Client: How does a small protein hold on to a helix and neighboring loops where greasy side chains sit among arginines and glutamines? That is the site on my target, a glyoxylase-like metal-dependent hydrolase (beta-lactamase superfamily II) from Oscillospiraceae.

The target sequence is: MKIITDRTMQFGNIRFFCASVGNSPMSCYVLRGRDGDMLIDTGMPIVYKRLAEYISGFDIRYIFLTHAHVDHDGSAERLRRETGAEIILGERDRELIGHYGRQPVRATSSRYRLRNIQQNICGRMKLFSTRPYAPDILVGSGDRHILGELGFDAETVPLPGHTLGSMGVLSEGVLYCGDAFTAMWGKPDITPHATSIAAMEKSLRRILEISPEWLATGHGLPVKMQDARPVIRRYLLMRGERVLK

The starting 67-residue minibinder is: MEDFEEFINILKSGPFGLIFLGEKRIKKIFEEFLKDNPDVKFKSKEEEFEKFLKRLAKAIEEKRKKE

Predicted starting complex, target first:
Amino acid sequence: MKIITDRTMQFGNIRFFCASVGNSPMSCYVLRGRDGDMLIDTGMPIVYKRLAEYISGFDIRYIFLTHAHVDHDGSAERLRRETGAEIILGERDRELIGHYGRQPVRATSSRYRLRNIQQNICGRMKLFSTRPYAPDILVGSGDRHILGELGFDAETVPLPGHTLGSMGVLSEGVLYCGDAFTAMWGKPDITPHATSIAAMEKSLRRILEISPEWLATGHGLPVKMQDARPVIRRYLLMRGERVLK
Amino acid sequence: MEDFEEFINILKSGPFGLIFLGEKRIKKIFEEFLKDNPDVKFKSKEEEFEKFLKRLAKAIEEKRKKE
């Protein structure tokens, strides 16, 4: 397992933990608050010990899950027990806890057809070793200000598509966007699959409108919006060309 | 075996099969899968991969029962 954090590599002031198992980087982040800190995503169960070591220097009061897939919520229950943190999840992803197959996915490009088959099959399998968890706070599209109420200079951003309840965090020029976009191997790219491609494309347009300085994605290292923007624009243009008027 | 190289690269993008079985055992399971289906024409590479993944899933579940 290879691990990169903000202690060895810097991307603005972003506090991150990126763990690679095979070819699959999983990214977690820490946001400082007035009354304690927030962990954004928890990786798979296999990263638990190394993630726990990384966050030991913070006062984790909240675990914000960008979405309910095993590579993001996999250590949430165990970390909640260790820290006493409250779990925050987008309300439309509650059905996915322990039942990832309830939102089947489609490939965003023909090159991902086999990968998409893997994703749907794995979603129905008992590959997950973690216990189910009960979120303490469910957030919907109307809950933009809840993180401010919890002591963070941050707001929630609905980013449906990859999952129906995918939820981002916008703070100080950084959009923590989960799998609404990816940066595997440091290269900005469109996520390989989504439950709703139409919703995903709307969320990509929202990312363009927000135009943060950084995207902190669910996979890989943070990327500058200036590097992500042409990738998003090209994808949306190609989609427009394939739609008849 | 050319299909295997494509399949293993996809499996490497997700830690599922590699974490539980390792590449060497996954290759052996694929060879047995081909041996068990010598006259079967798959409708597509997608169908072949799906059936292979189901066989991997069974192998993973059996290993977890032994823990």

Consultant: It has to cover nonpolar surface while leaving polar groups a partner or access to water. All structures and binding effects here are computed estimates, untested by experiment.

Client: In the binder, S13 has a backbone hydrogen bond with target S24, and K45 touches target L114. Does S13→A + K45→Y attach better?

Consultant: No, it is predicted to attach less well. A13 rests against target R115 without that bond, and Y45 finds no steady partner. Either loss could matter.

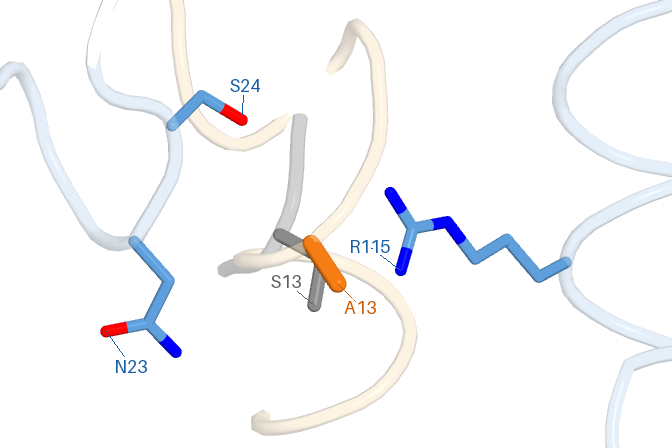
S13→A is shown near target N23, S24 and R115, with the old side chain gray, the new one orange and target residues blue. Here and below, any dashes link polar atoms that lie close in one sampled model; only those that persist from model to model count as bonds in the text.

Client: On binder helix 3, F49 lies against target L114, I117 and Q118, and E50 against target I117 and I121. How does F49→T + E50→I change affinity?

Consultant: It probably lowers it greatly. No reliable bound arrangement is predicted, perhaps because small threonine cannot cover the surface that the ring does.

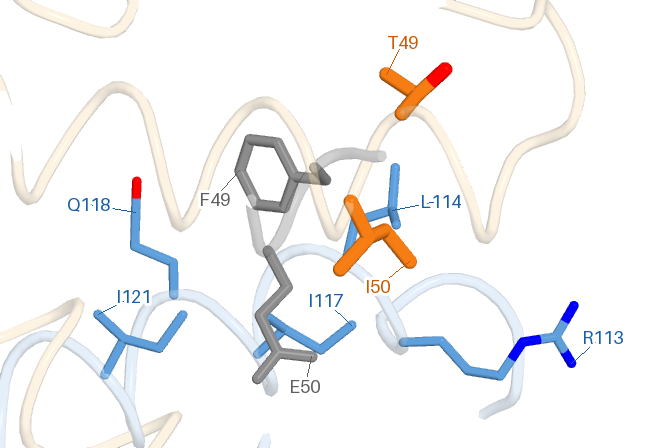
F49→T + E50→I is overlaid on the earlier pose beside target R113, L114, I117, Q118 and I121.

Client: Binder E46 forms a salt bridge with target R113 and touches target L114 and I117. With S13, the partner of target S24, also changed, does S13→Q + E46→D bind more tightly or more loosely?

Consultant: More loosely, by prediction. D46 keeps the bridge, but Q13 only grazes target N23 and R115, and binder K12 loses its backbone bond to target N23. That suggests trouble around position 13.

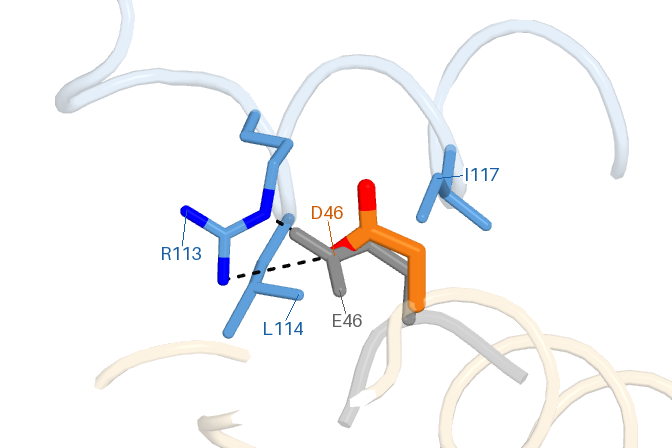
E46→D is shown with target R113, L114 and I117.

Client: Binder loop residue F16 contacts target C122 and F128, while F49 and E50 lie on the target helix. Is F16→I + F49→M + E50→V better, worse or a tie?

Consultant: Much worse in the model, with no dependable placement. Removing two aromatic rings plausibly costs too much packing.

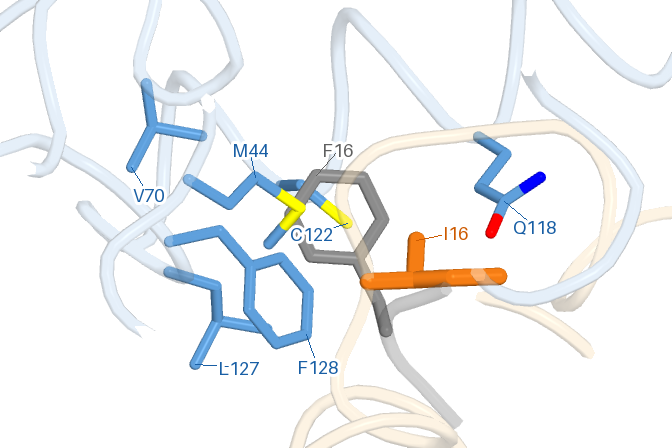
F16→I appears among target M44, V70, Q118, C122, L127 and F128.

Client: Binder L11 grazes target Q118, F16 meets target C122 and F128, and L53 touches target I117, Q118 and I121. Does L11→F + F16→L + L53→Q attach better?

Consultant: No, it is expected to attach far less well, and its position is uncertain. A smaller residue at 16 or a polar amide against the target isoleucines could be responsible.

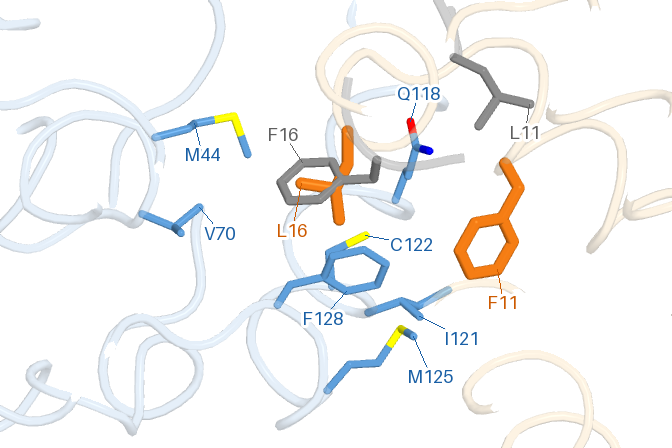
F16→L and L11→F are shown with target residues including Q118, C122 and F128.

Client: Binder G14 skims target S24 and Q118, and E50 touches target I117 and I121. What does G14→T + E50→W do to affinity?

Consultant: Predicted affinity falls sharply. There is no trustworthy complex to inspect, but threonine may restrict the loop, or tryptophan may crowd the helix.

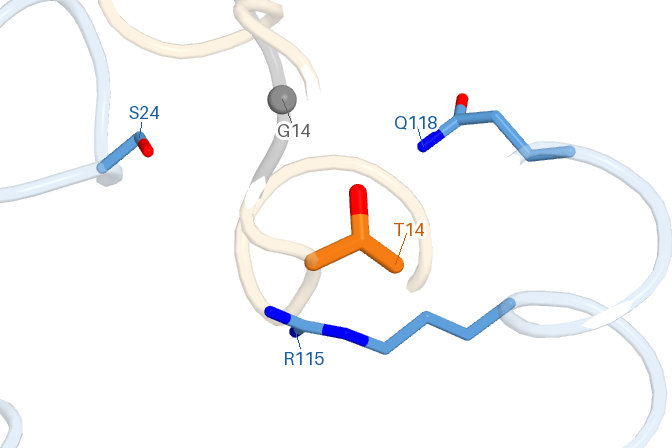
G14→T is overlaid on the earlier pose near target S24, R115 and Q118.

Client: Binder E6 touches target L114, F16 target C122 and F128, and E50 the same two isoleucines. Is E6→K + F16→N + E50→D tighter or looser?

Consultant: Far looser, as modeled, with no settled binding position. Polar asparagine is probably a poor replacement for phenylalanine, though three things change at once.

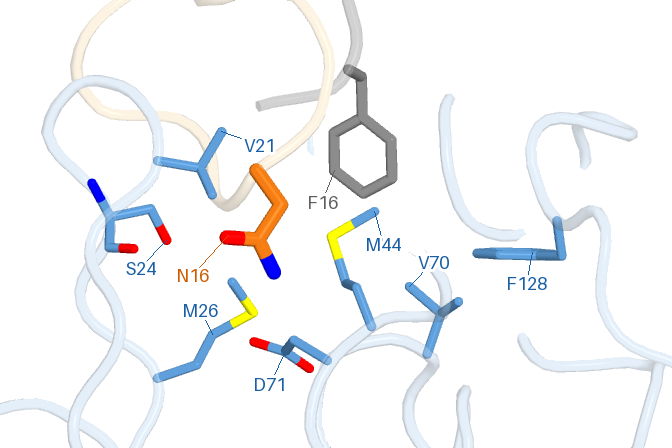
F16→N is overlaid on the earlier pose among target residues including M44, V70, D71 and F128.

Client: Binder F7 touches target L114, and E46 pairs with target R113. How would you tag F7→W + E46→D?

Consultant: A predicted tie, so the starting design stays. W7 only brushes target L114, and D46 keeps the bridge. This makes S13→Q the likelier culprit in the earlier D46 mutant.

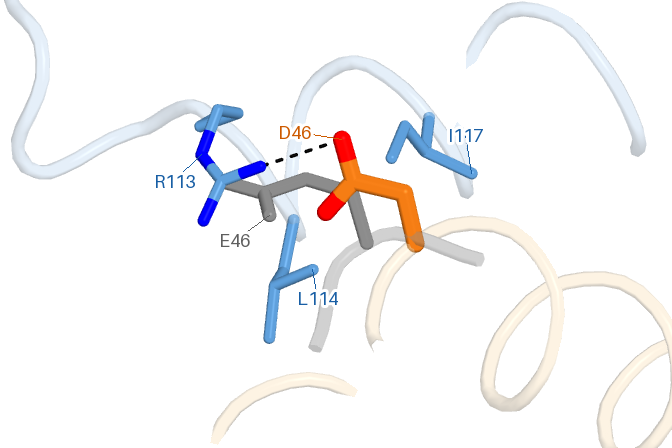
E46→D is drawn beside target R113, L114 and I117.

Client: Binder E6 rests on target L114, and F20 on target L127. Does E6→A + F20→G attach better?

Consultant: No, predicted attachment is about as before, and neither substitution is kept. Both positions lose steady contact, while binder P15 shifts from target M44 to Q118 and C122, possibly compensating.

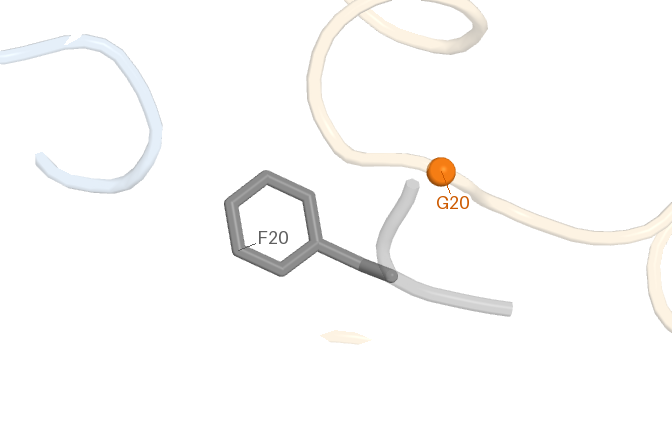
F20→G is shown with the old binder overlaid on the new pose and no target residue close enough to draw.

Client: Binder F7 contacts target L114, L11 grazes target Q118, and E50 meets target I117 and I121. How does F7→V + L11→R + E50→V change affinity?

Consultant: It is expected to drop steeply, and no convincing complex emerges. Every mutant replacing E50 so far fares this way, but always alongside other substitutions.

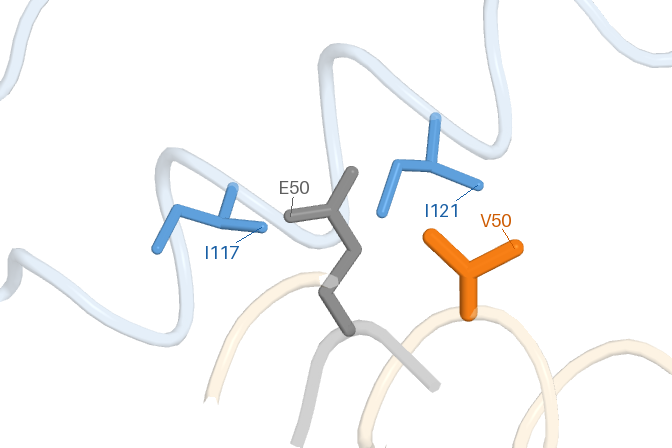
E50→V is shown beside target I117 and I121.

Client: Binder K12 touches target N23 and bonds with it backbone to backbone, while F16 sits against target C122 and F128. Does K12→A + F16→Y bind more tightly or more loosely?

Consultant: Much more loosely in the prediction, without a reliable placement. Alanine can still make backbone bonds, so I suspect tyrosine's hydroxyl in a greasy spot, without excluding the lost lysine.

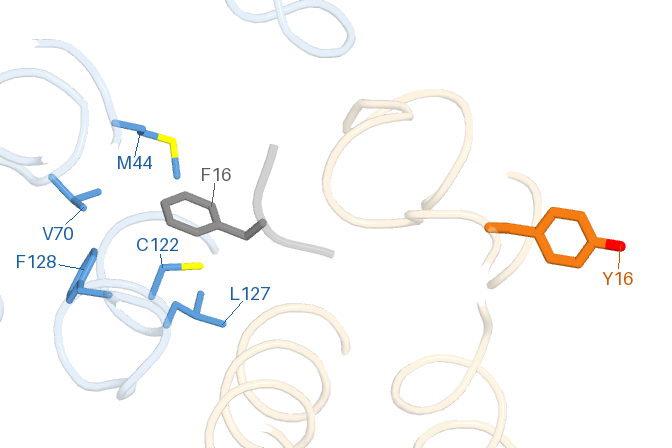
F16→Y is overlaid on the earlier pose among target M44, V70, C122, L127 and F128.

Client: In the binder loop, G17 has no steady contact, and I19 touches target V21, M44 and I46. Is G17→P + I19→Y better, worse or a tie?

Consultant: Better, by prediction, making it the best design so far. P17 meets target F128, although Y19 has no steady partner. Binder P15 moves onto target V70 and D71, and I10 gains a backbone bond with target Q118. Proline may stiffen the loop in a useful shape, but its effect is not isolated.

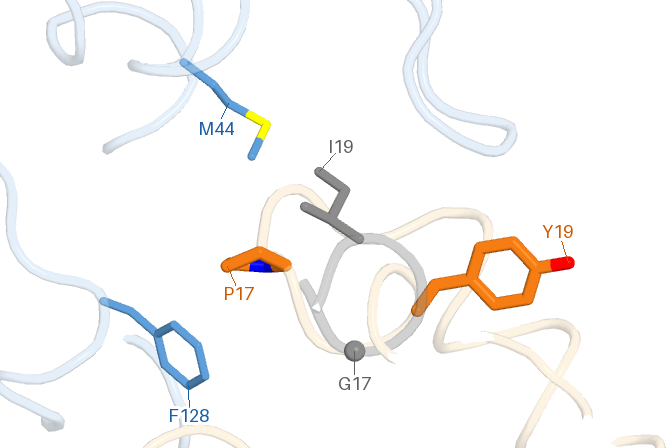
I19→Y and G17→P appear near target M44 and F128, with the old binder overlaid on the new pose.

Client: In that design, E48 has no steady target contact, and K54 only brushes target I121 and M125. Does adding E48→K + K54→Y improve attachment?

Consultant: Yes, it is predicted to attach better, and both substitutions carry forward. Y54 lies against target I121 and M125, while K48 still has no partner there. The ring probably covers these nonpolar side chains better than lysine, though the charge changes could contribute.

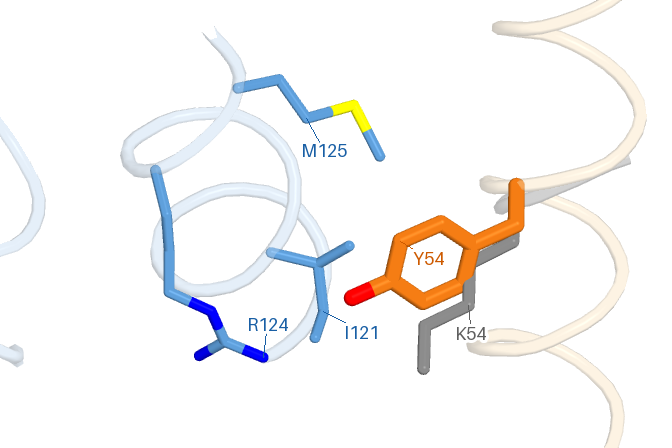
K54→Y is shown with target I121, R124 and M125.

Client: Binder E6 touches target L114; I10 touches target L114, R115 and Q118, with a backbone bond to the last; and P15 meets target V70 and D71. How does E6→L + I10→Q + P15→T change affinity?

Consultant: It probably lowers it, according to the model. L6 and Q10 keep similar partners, but T15 trades target V70 for M44. Binder F16 loses target Q119 and G123, and S13 its hydrogen bond to target R115, suggesting a less well seated loop.

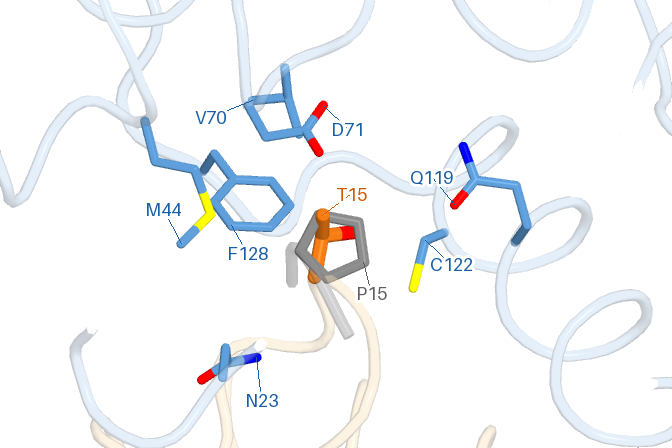
P15→T appears among target residues including M44, V70 and D71.

Client: Binder I10 has those same contacts, K24 on helix 2 has no steady ones, and I60 touches target L127 and F128. Is I10→V + K24→E + I60→V tighter or looser than the best design so far?

Consultant: Tighter, as computed, so all three are kept. V10 retains target L114, R115 and the backbone bond, V60 retains target L127, and E24 stays off the interface. Binder A57 now reaches target F128. Smaller side chains may allow closer seating, but the contacts do not clearly explain the gain.

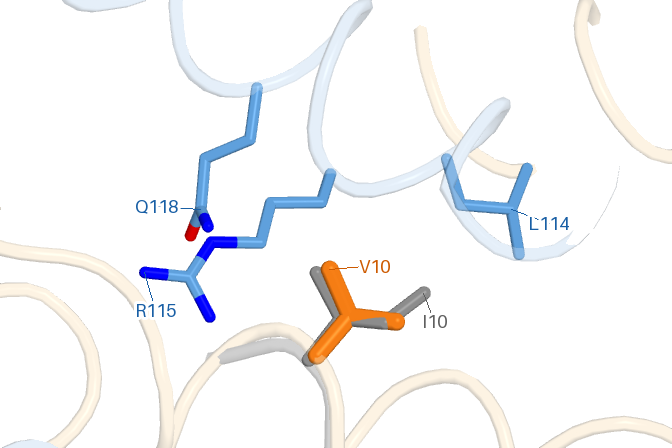
I10→V is shown with target L114, R115 and Q118.

Client: Binder P17 rests on target F128, Y54 on target I121 and M125, and V60 on target L127. Which tag fits P17→K + Y54→E + V60→I?

Consultant: Worse, in the prediction. K17 and E54 make only glancing contact, I60 keeps target L127, and binder A57 loses target F128. Charged side chains seem poorly suited to these nonpolar surfaces.

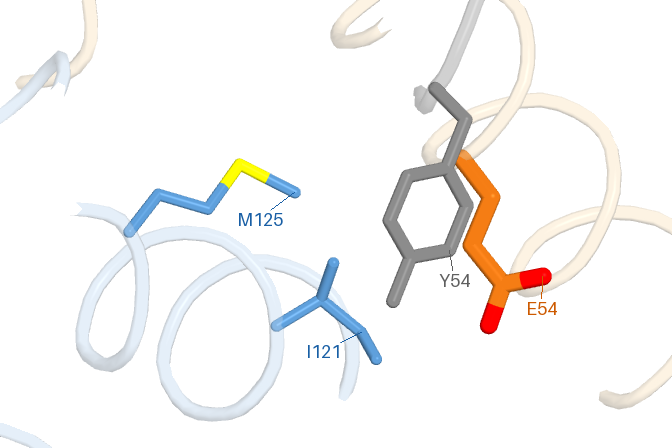
Y54→E is drawn beside target I121 and M125.

Client: Binder F49 covers target L114, I117 and Q118, and Y54 covers target I121 and M125. Does F49→H + Y54→F attach better?

Consultant: No, predicted attachment is far weaker. H49 keeps only target L114, F54 keeps only target M125, and the binder loop loses contacts too. Smaller, more polar histidine probably covers the helix poorly, though Y54→F may share the blame.

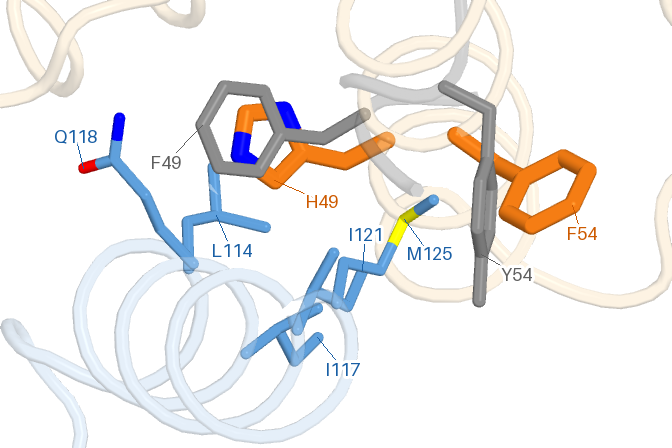
F49→H + Y54→F is shown with target L114, I117, Q118, I121 and M125.

Client: Binder P15 touches target V70 and D71, and F16 now nestles among target V70, Q118, Q119, C122, G123 and F128. How does P15→G + F16→Y change affinity?

Consultant: Modeled affinity falls. G15 just skims target Q118, and Y16 leaves that pocket, only grazing target M44. Glycine may loosen the loop, and an unwelcome hydroxyl would fit both Y16 mutants.

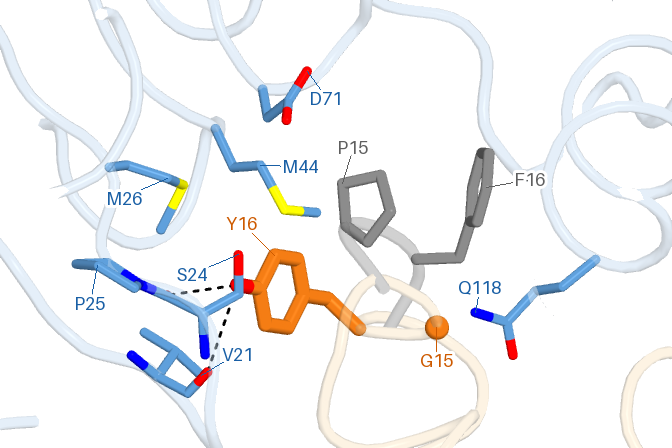
F16→Y and P15→G appear with target residues including M44, D71 and Q118.

Client: Which design comes out best overall?

Consultant: The one carrying I10→V + G17→P + I19→Y + K24→E + E48→K + K54→Y + I60→V. It is predicted to bind far better than the start, with a confidently modeled interface.

Its sequence is: MEDFEEFINVLKSGPFPLYFLGEERIKKIFEEFLKDNPDVKFKSKEEKFEKFLYRLAKAVEEKRKKE

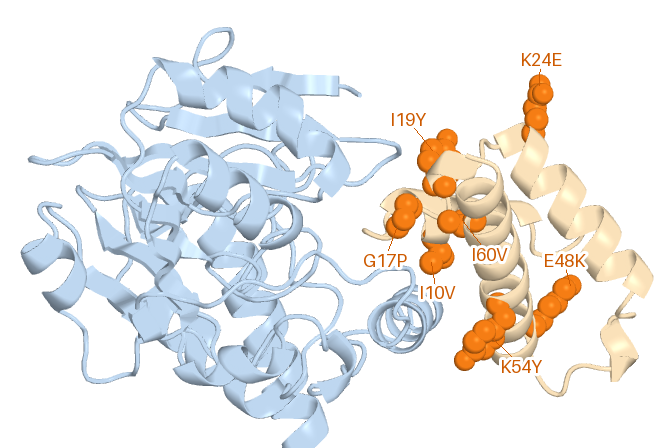
The final complex shows the target in pale blue and the binder in pale orange, with side chains that differ from the start as orange spheres.

Client: So what does this target want from a binder?

Consultant: The predictions favor a loop with phenylalanine at 16 between prolines, reaching target V70, C122 and F128. On binder helix 3 they favor broad, largely nonpolar side chains, F49, L53 and Y54, along the target from L114 to M125, followed by small A57 and V60 near target F128 and L127.

Polar contacts complete the modeled interface. Binder V10, K12 and S13 make backbone hydrogen bonds with target Q118, N23 and S24 respectively, and an acidic side chain at 46 pairs with target R113.

The predictions argue against replacing binder S13, P15, F16, F49 or E50, even with tyrosine at 16, and against charges at 17 and 54. Every mutant combines substitutions, so these single-position preferences remain inferences.